A lone tyrosine, near one end of a largely hydrophobic helical surface, distinguished the binding site on the target, the co-chaperone GrpE from Bryobacterales.

Target sequence: MQEEVKNPSGEGNVGVEERAADPVSRDDSVELTDPAGQLAAAVAGLERLQAENAEMQDRLLRRQAEFENFRKRVEREKVELLEYAGMEAARAILPIVDDFERALKAESADKEYARGMEMIHQHLIEALKKLGLEDIECEGRKFDPNLHHAVTRESSESAEEDMILEVYQKGYNFKGRLLRPAMVKVSVRS

Starting binder: SVKEQFKYLFRLLQELKDALENNEIIDEDTRILIEAISDVMSPMRRLYRKYFGGDDDERDRDRDR

The predicted pose of the binder on its target:
Amino acid sequence: MQEEVKNPSGEGNVGVEERAADPVSRDDSVELTDPAGQLAAAVAGLERLQAENAEMQDRLLRRQAEFENFRKRVEREKVELLEYAGMEAARAILPIVDDFERALKAESADKEYARGMEMIHQHLIEALKKLGLEDIECEGRKFDPNLHHAVTRESSESAEEDMILEVYQKGYNFKGRLLRPAMVKVSVRS
Amino acid sequence: SVKEQFKYLFRLLQELKDALENNEIIDEDTRILIEAISDVMSPMRRLYRKYFGGDDDERDRDRDR
Repeated sequence: MQEEVKNPSGEGNVGVEERAADPVSRDDSVELTDPAGQLAAAVAGLERLQAENAEMQDRLLRRQAEFENFRKRVEREKVELLEYAGMEAARAILPIVDDFERALKAESADKEYARGMEMIHQHLIEALKKLGLEDIECEGRKFDPNLHHAVTRESSESAEEDMILEVYQKGYNFKGRLLRPAMVKVSVRS
Repeated sequence: SVKEQFKYLFRLLQELKDALENNEIIDEDTRILIEAISDVMSPMRRLYRKYFGGDDDERDRDRDR
């Protein structure tokens, strides 16, 4: 193959004597060859850089979307952690409420002391209710396994089947979620 | 006894209050609960002093006397 001196190769040739072996002269070759070749190389370089820029912009957008998704997940997990902590705190007070109520039933010696303790108990219950603690209703209700735990069953001819006869331990919801089921006695048909 | 039941309840409230105050995360509900416990313990102390104060000289001994 020859020189292209040619080259414009097929055309009226500019000094078409061959160019010997010097295509290795990179800078000289380009500068001496022709402006159209330089322009074509610059256009190709520009297109390559534009494609690289577009790819980098696309990666940046994907990274931004990934970061936003991560941030949303972290925020949701934080909210869930705080709700769990509140539930555990509310659950921790329940044995104390139970023991308080047991102590109220045990009194009999001093009426003024008993009244004082009852008033303190009522204040505690009112504060818990404002916090979102809700009694599970049992009196006159049918047994609901989602709200109650049947500890004992008793035959009753006067009560309908699966009616709550007695409450052994109060149950509670906290802000609409089950915190502790009520422990109850239920009727069964004899 | 009634006095021992009272001291037991008071101790449980104090222990729960301390535990809640030492949580790494104290959300709004926990803060309200801590306050409610404190609000109950204050009148309990007054009731204790009124009905058991003569029997419990340990608190009085710790005051400077």

The 65-residue binder laid two helices and their connecting loop across this surface; below, residues numbered above 65 belong to the target and all others to the binder. Every structure and outcome was computed, and none was tested experimentally. Each round edited the baseline, the best design up to that point.

Round 1 introduced D29I+F52L, at opposite ends of helix 2, and predicted affinity fell sharply. Asp29 had formed a salt bridge with Lys175, which isoleucine cannot make, and Phe52 had rested on Tyr113. The variant had no reliable pose from which to judge either edit.

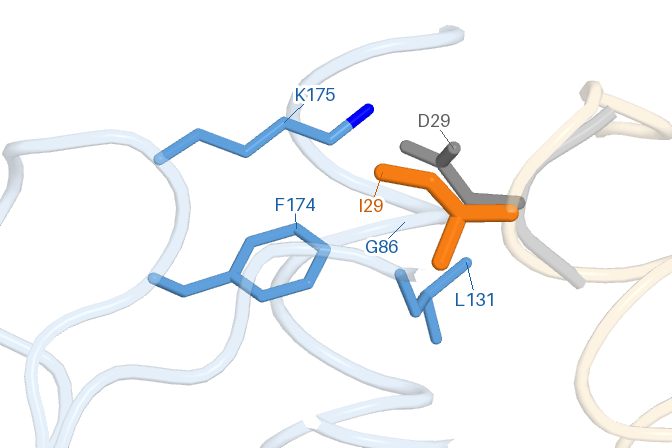
D29I overlaid on the baseline pose near Leu131, Phe174 and Lys175, with the old side chain gray, the new one orange and target residues blue. Each close-up shows one of several predicted models, with close polar atoms joined by dashes; the text follows the consensus of the predictions, so the two can differ.

In round 2, the modelled I25W+L47V variant seemed a far weaker binder. Ile25 in the loop had touched Leu81, and Leu47 in helix 2 had met Tyr113, Gly116 and Met117. Tryptophan may have been too bulky or valine too short, but no dependable complex emerged.

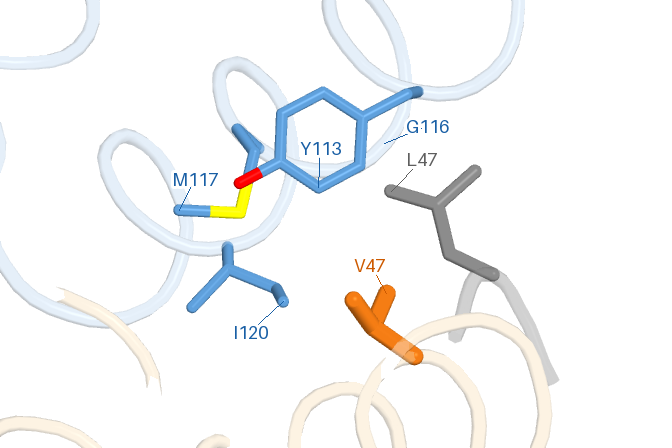
L47V beside Tyr113, Gly116, Met117 and Ile120.

According to the prediction, L9I+L12R+P43E in round 3 made the binder far better at holding the target. In helix 1, Ile9 kept the contact with Phe100 but left Asp99, while Arg12 still lay against Ile96 and added a salt bridge to Asp99. In helix 2, Glu43 retained Ile120 and hydrogen-bonded to His123, and Leu47 also reached Ile120. These polar pairings plausibly outweighed Tyr8's lost hydrogen bond to Asp99. All three edits entered the baseline.

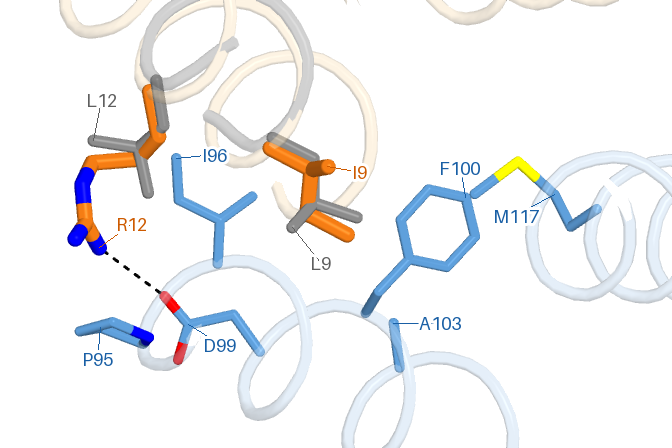
L9I and L12R near Ile96, Asp99 and Phe100.

Round 4 applied R12L+I32E, which greatly lowered predicted affinity and left the pose uncertain. Leucine could not keep the Asp99 bridge, although the starting design had docked with it. Suspicion therefore also fell on Glu32, which put a charge where helix 2 had met hydrophobic Leu131.

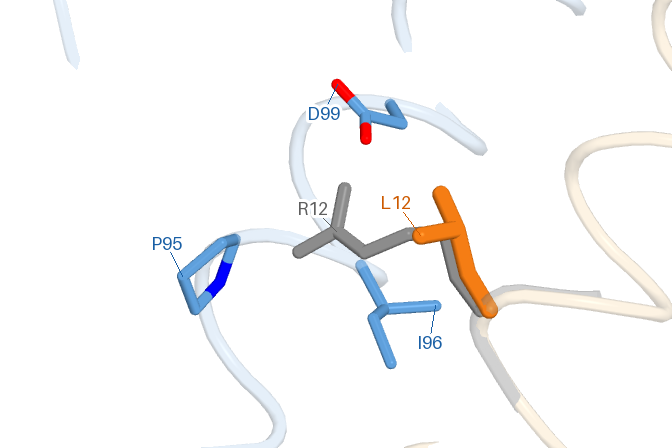
R12L overlaid on the baseline pose near Pro95, Ile96 and Asp99.

The I25Y+D29F variant of round 5 appeared much weaker in the model. Phe29 lay against Gly86, Leu131 and Phe174 but surrendered the Lys175 bridge, and Tyr25 lost isoleucine's hold on Leu81 and Ala85. The new aromatic packing apparently could not repay these losses.

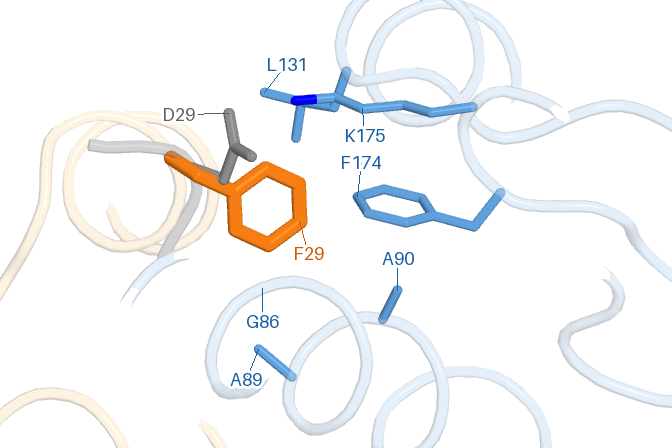
D29F among Gly86, Leu131, Phe174 and Lys175.

In round 6, L13A+L33K was predicted to hold the target far less well, and no credible pose was found. Leu13 in helix 1 had contacted Ile96, and Leu33 in helix 2 had contacted Ala89. Shortening one and charging the other probably undermined the hydrophobic core of the interface.

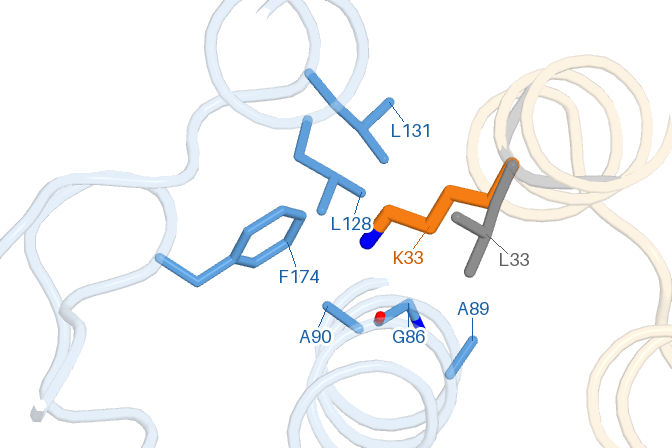
L33K overlaid on the baseline pose near Ala89, Ala90 and Leu131.

Round 7 brought E15N+Y51F, and predicted affinity rose. Position 15 in helix 1 made no lasting target contact before or after. Phe51 kept tyrosine's neighbours, Asp110, Glu112 and Tyr113, while Lys50 gained a salt bridge to Glu112. That bridge may have helped, though neither edit could be credited alone. Both were carried forward.

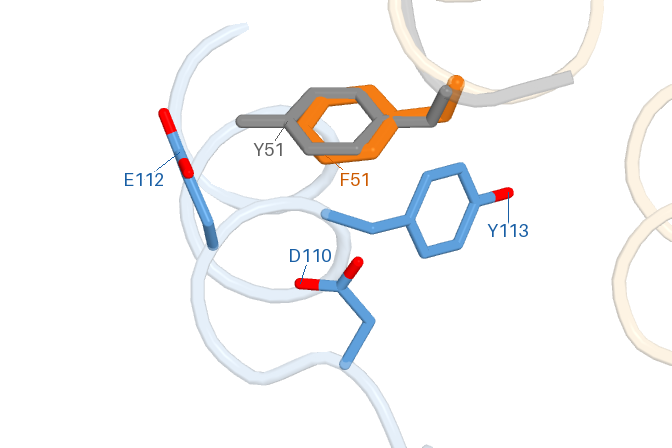
Y51F beside Asp110, Glu112 and Tyr113.

Modelled with the target, the T30V+A36I variant of round 8 seemed a stronger binder. Within helix 2, Val30 only grazed Ala85, Gly86 and Ala89, as threonine had, but Ile36 settled on Ala127, which alanine had scarcely reached. Ile25 gained Ala85 and Leu33 gained Leu131, suggesting a snugger hydrophobic fit. This became the baseline.

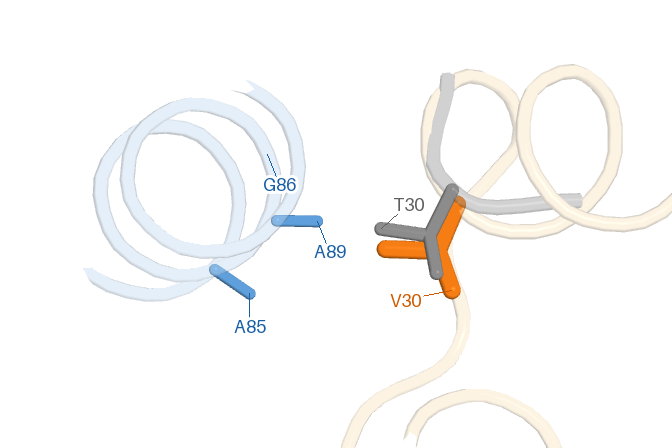
T30V near Ala85, Gly86 and Ala89.

By the prediction, D27G+E58I in round 9 left the binder no better or worse, and the baseline stood. Gly27 in the loop gave up most of aspartate's contact with Leu82, while Val30 moved onto Ala85. Position 58, in the tail, had no stable target contact either way.

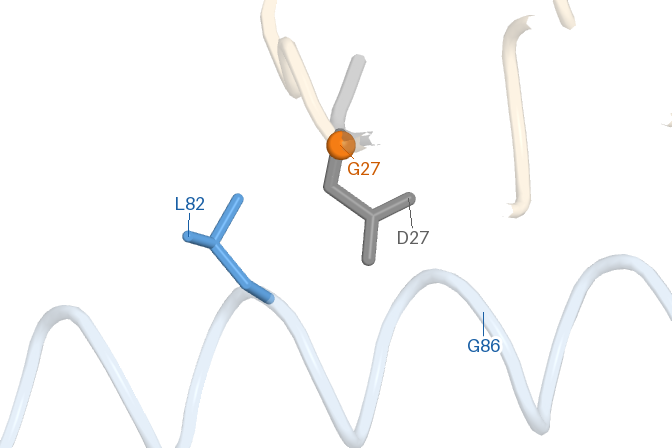
D27G near Leu82 and Gly86.

Round 10 combined D29H+L33M, with a large drop in predicted affinity. His29 kept Leu131 but replaced the Lys175 salt bridge with a hydrogen bond. Met33 retained Ala90 and traded Ala89 and Leu131 for Ile93 and Leu128, and Ile25 left Ala85. Either the lost charge pair or the repacking could have been responsible.

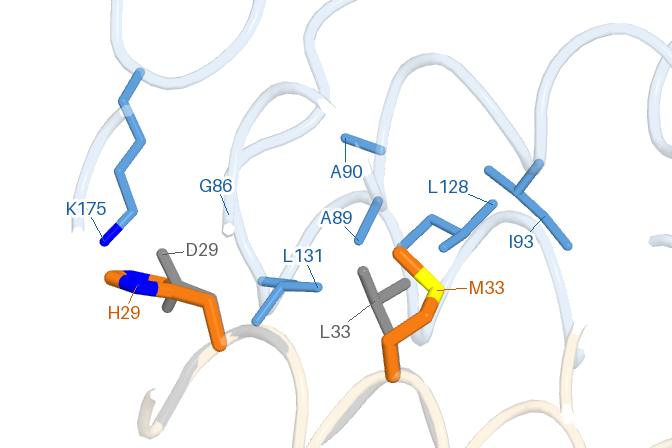
L33M and D29H near Ala90, Ile93, Leu128, Leu131 and Lys175.

In round 11, the modelled R12E+D27Y+F52L variant seemed no different as a binder and was not kept. Glu12 stayed on Ile96 without the Asp99 bridge, Tyr27 stayed on Leu82, and Leu52 left Tyr113. Helix 1 also rearranged its contacts, with Phe6 moving from Tyr113 to Phe100. Neither the bridge nor Phe52 therefore looked indispensable, pointing tentatively to D29I as the problem in round 1.

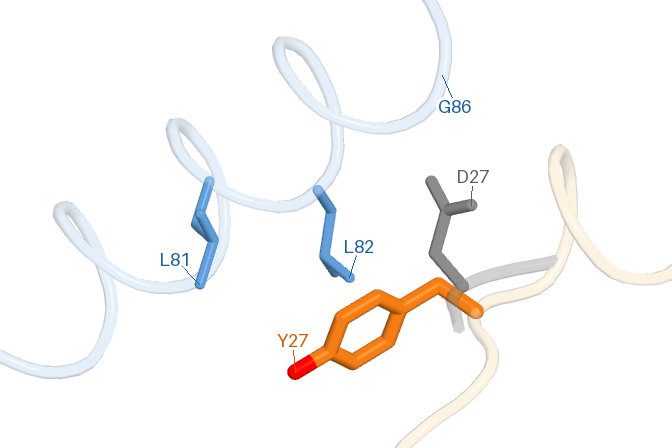
D27Y near Leu81, Leu82 and Gly86.

According to the prediction, L13R+I25P+D29E in round 12 made the binder far worse at holding the target. Arginine placed a charge where leucine had met Ile96, proline constrained the loop that had touched Leu81 and Ala85, and glutamate lengthened the partner of Lys175. Without a trustworthy pose, these effects could not be separated.

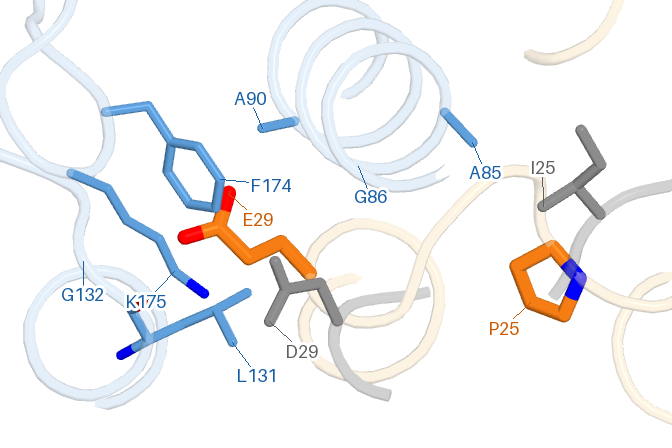
D29E and I25P overlaid on the baseline pose near Ala85, Leu131 and Lys175.

Round 13 introduced Y8K+L20Y+K50R, which neither raised nor lowered predicted affinity and was set aside. In helix 1, Lys8 lost tyrosine's faint contact with Asp99, and Tyr20 took over leucine's place on Ala89. Arg50 dropped the Glu112 bridge, so that pairing also seemed expendable, perhaps offset by Phe6 shifting onto Phe100 and Ala103.

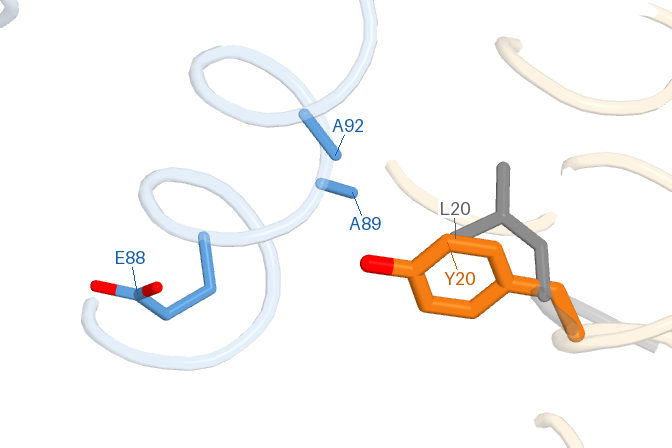
L20Y beside Glu88, Ala89 and Ala92.

The D27E+E43R variant of round 14 appeared to match the baseline in the model and did not replace it. Glu27 still touched Leu82. Arg43 preserved the packing on Ile120 and the hydrogen bond to His123, which Asp39 now also bonded. Reach and hydrogen bonding apparently mattered more at position 43 than the sign of the charge.

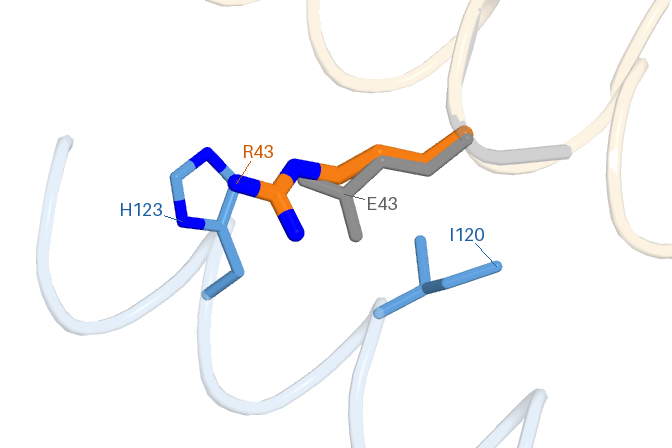
E43R beside Ile120 and His123.

In round 15, F6A+Y8K was predicted to hold the target about equally well, leaving the baseline unchanged. Ala6 in helix 1 still contacted Tyr113 and Met117, and Lys8 only brushed Asp99, as tyrosine had. Met44 gained Met117 while the Lys50 bridge lapsed. An aromatic ring at position 6 seemed unnecessary.

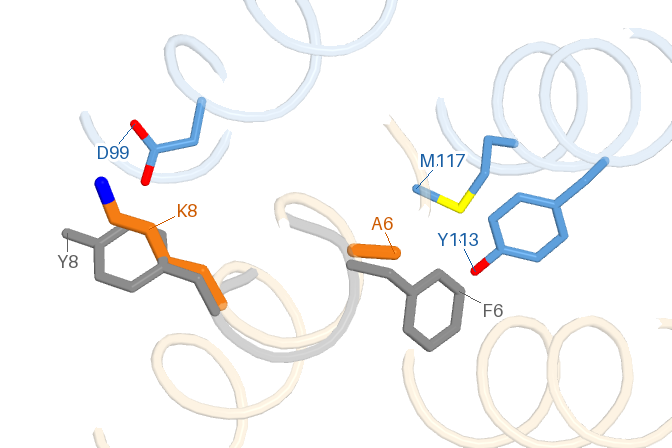
F6A and Y8K near Asp99, Tyr113 and Met117.

Round 16 applied Y8H+L20H+I37K, and predicted affinity fell. His8 remained peripheral, near Asp99 and Arg102, but His20 lost Ala89 and Lys37 in helix 2 lost Ile93. Since tyrosine had been tolerated at position 20, the likely cost was putting more polar groups against this nonpolar patch.

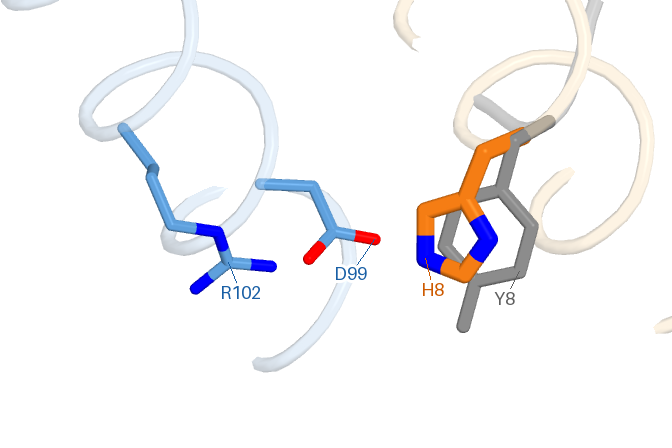
Y8H near Asp99 and Arg102.

In round 17, the modelled L16K+K50H variant seemed a weaker binder. Lys16 in helix 1 kept Ala92 and Ile96 but lost Ile93, and His50 hardly reached Glu112. As that bridge had been lost without penalty before, the charge on the hydrophobic face was the likelier cause.

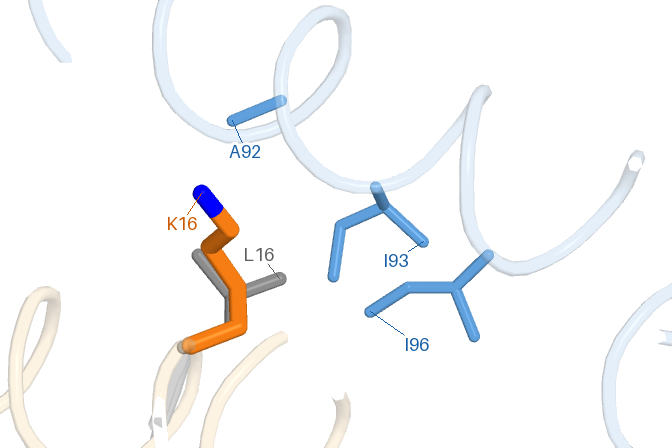
L16K against Ala92, Ile93 and Ile96.

According to the prediction, I9E+M44I+F51N in round 18 made the binder worse at holding the target. Glu9 left Phe100 and sat close to the like-charged Asp99. In helix 2, Ile44 kept methionine's contacts with Phe100 and Ile120, but Asn51 largely withdrew from Asp110, Glu112 and Tyr113, and Leu47 and Phe52 lost Tyr113 too. Repulsion and looser packing probably both contributed.

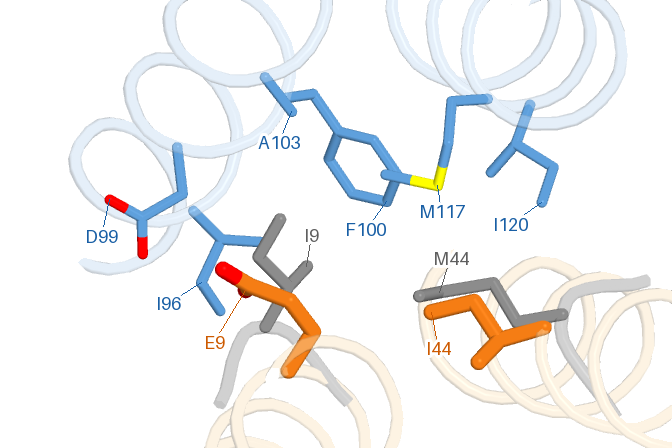
I9E and M44I near Asp99, Phe100 and Ile120.

The best design was thus that of round 8, carrying L9I+L12R+E15N+T30V+A36I+P43E+Y51F. It was predicted to bind far better than the start, with a confidently modelled interface.

Final binder: SVKEQFKYIFRRLQNLKDALENNEIIDEDVRILIEIISDVMSEMRRLYRKFFGGDDDERDRDRDR

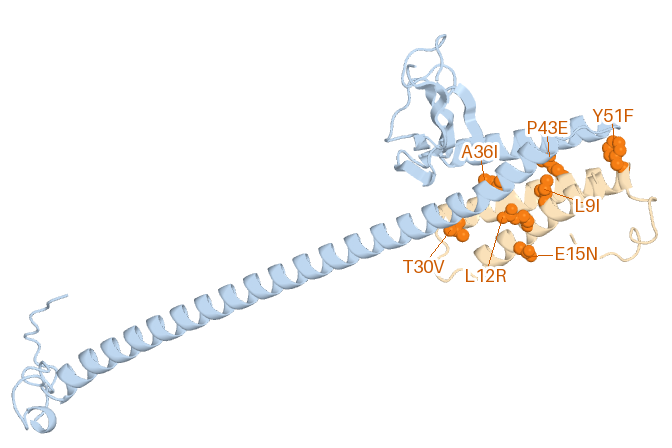
The final complex, with the target pale blue, the binder pale orange and side chains differing from the start shown as orange spheres.

Overall, the predictions favored a continuous hydrophobic face on this target. Aliphatic side chains at binder positions 9, 13, 16, 33 and 37 covered the stretch from Ala89 to Phe100, Ile32 and Ile36 met Leu131 and Ala127, and Met44, Leu47 and Phe51 extended the surface to Ile120 and Tyr113. Position 20 accepted leucine or tyrosine. Near the loop, the predictions favored keeping Ile25 on Leu81 and Asp29 paired with Lys175: every variant altering either fared far worse, although always alongside other edits.

At the rim, they favored a long hydrogen-bonding side chain at position 43 for His123. The bridges from Arg12 to Asp99 and Lys50 to Glu112 arose in improved designs but appeared replaceable, and positions 6, 8, 27 and 52 tolerated change. The features to avoid, all seen in combined edits, were charges on the hydrophobic face, an acid at position 9 beside Asp99, and shorter side chains at positions 13, 47 and 51.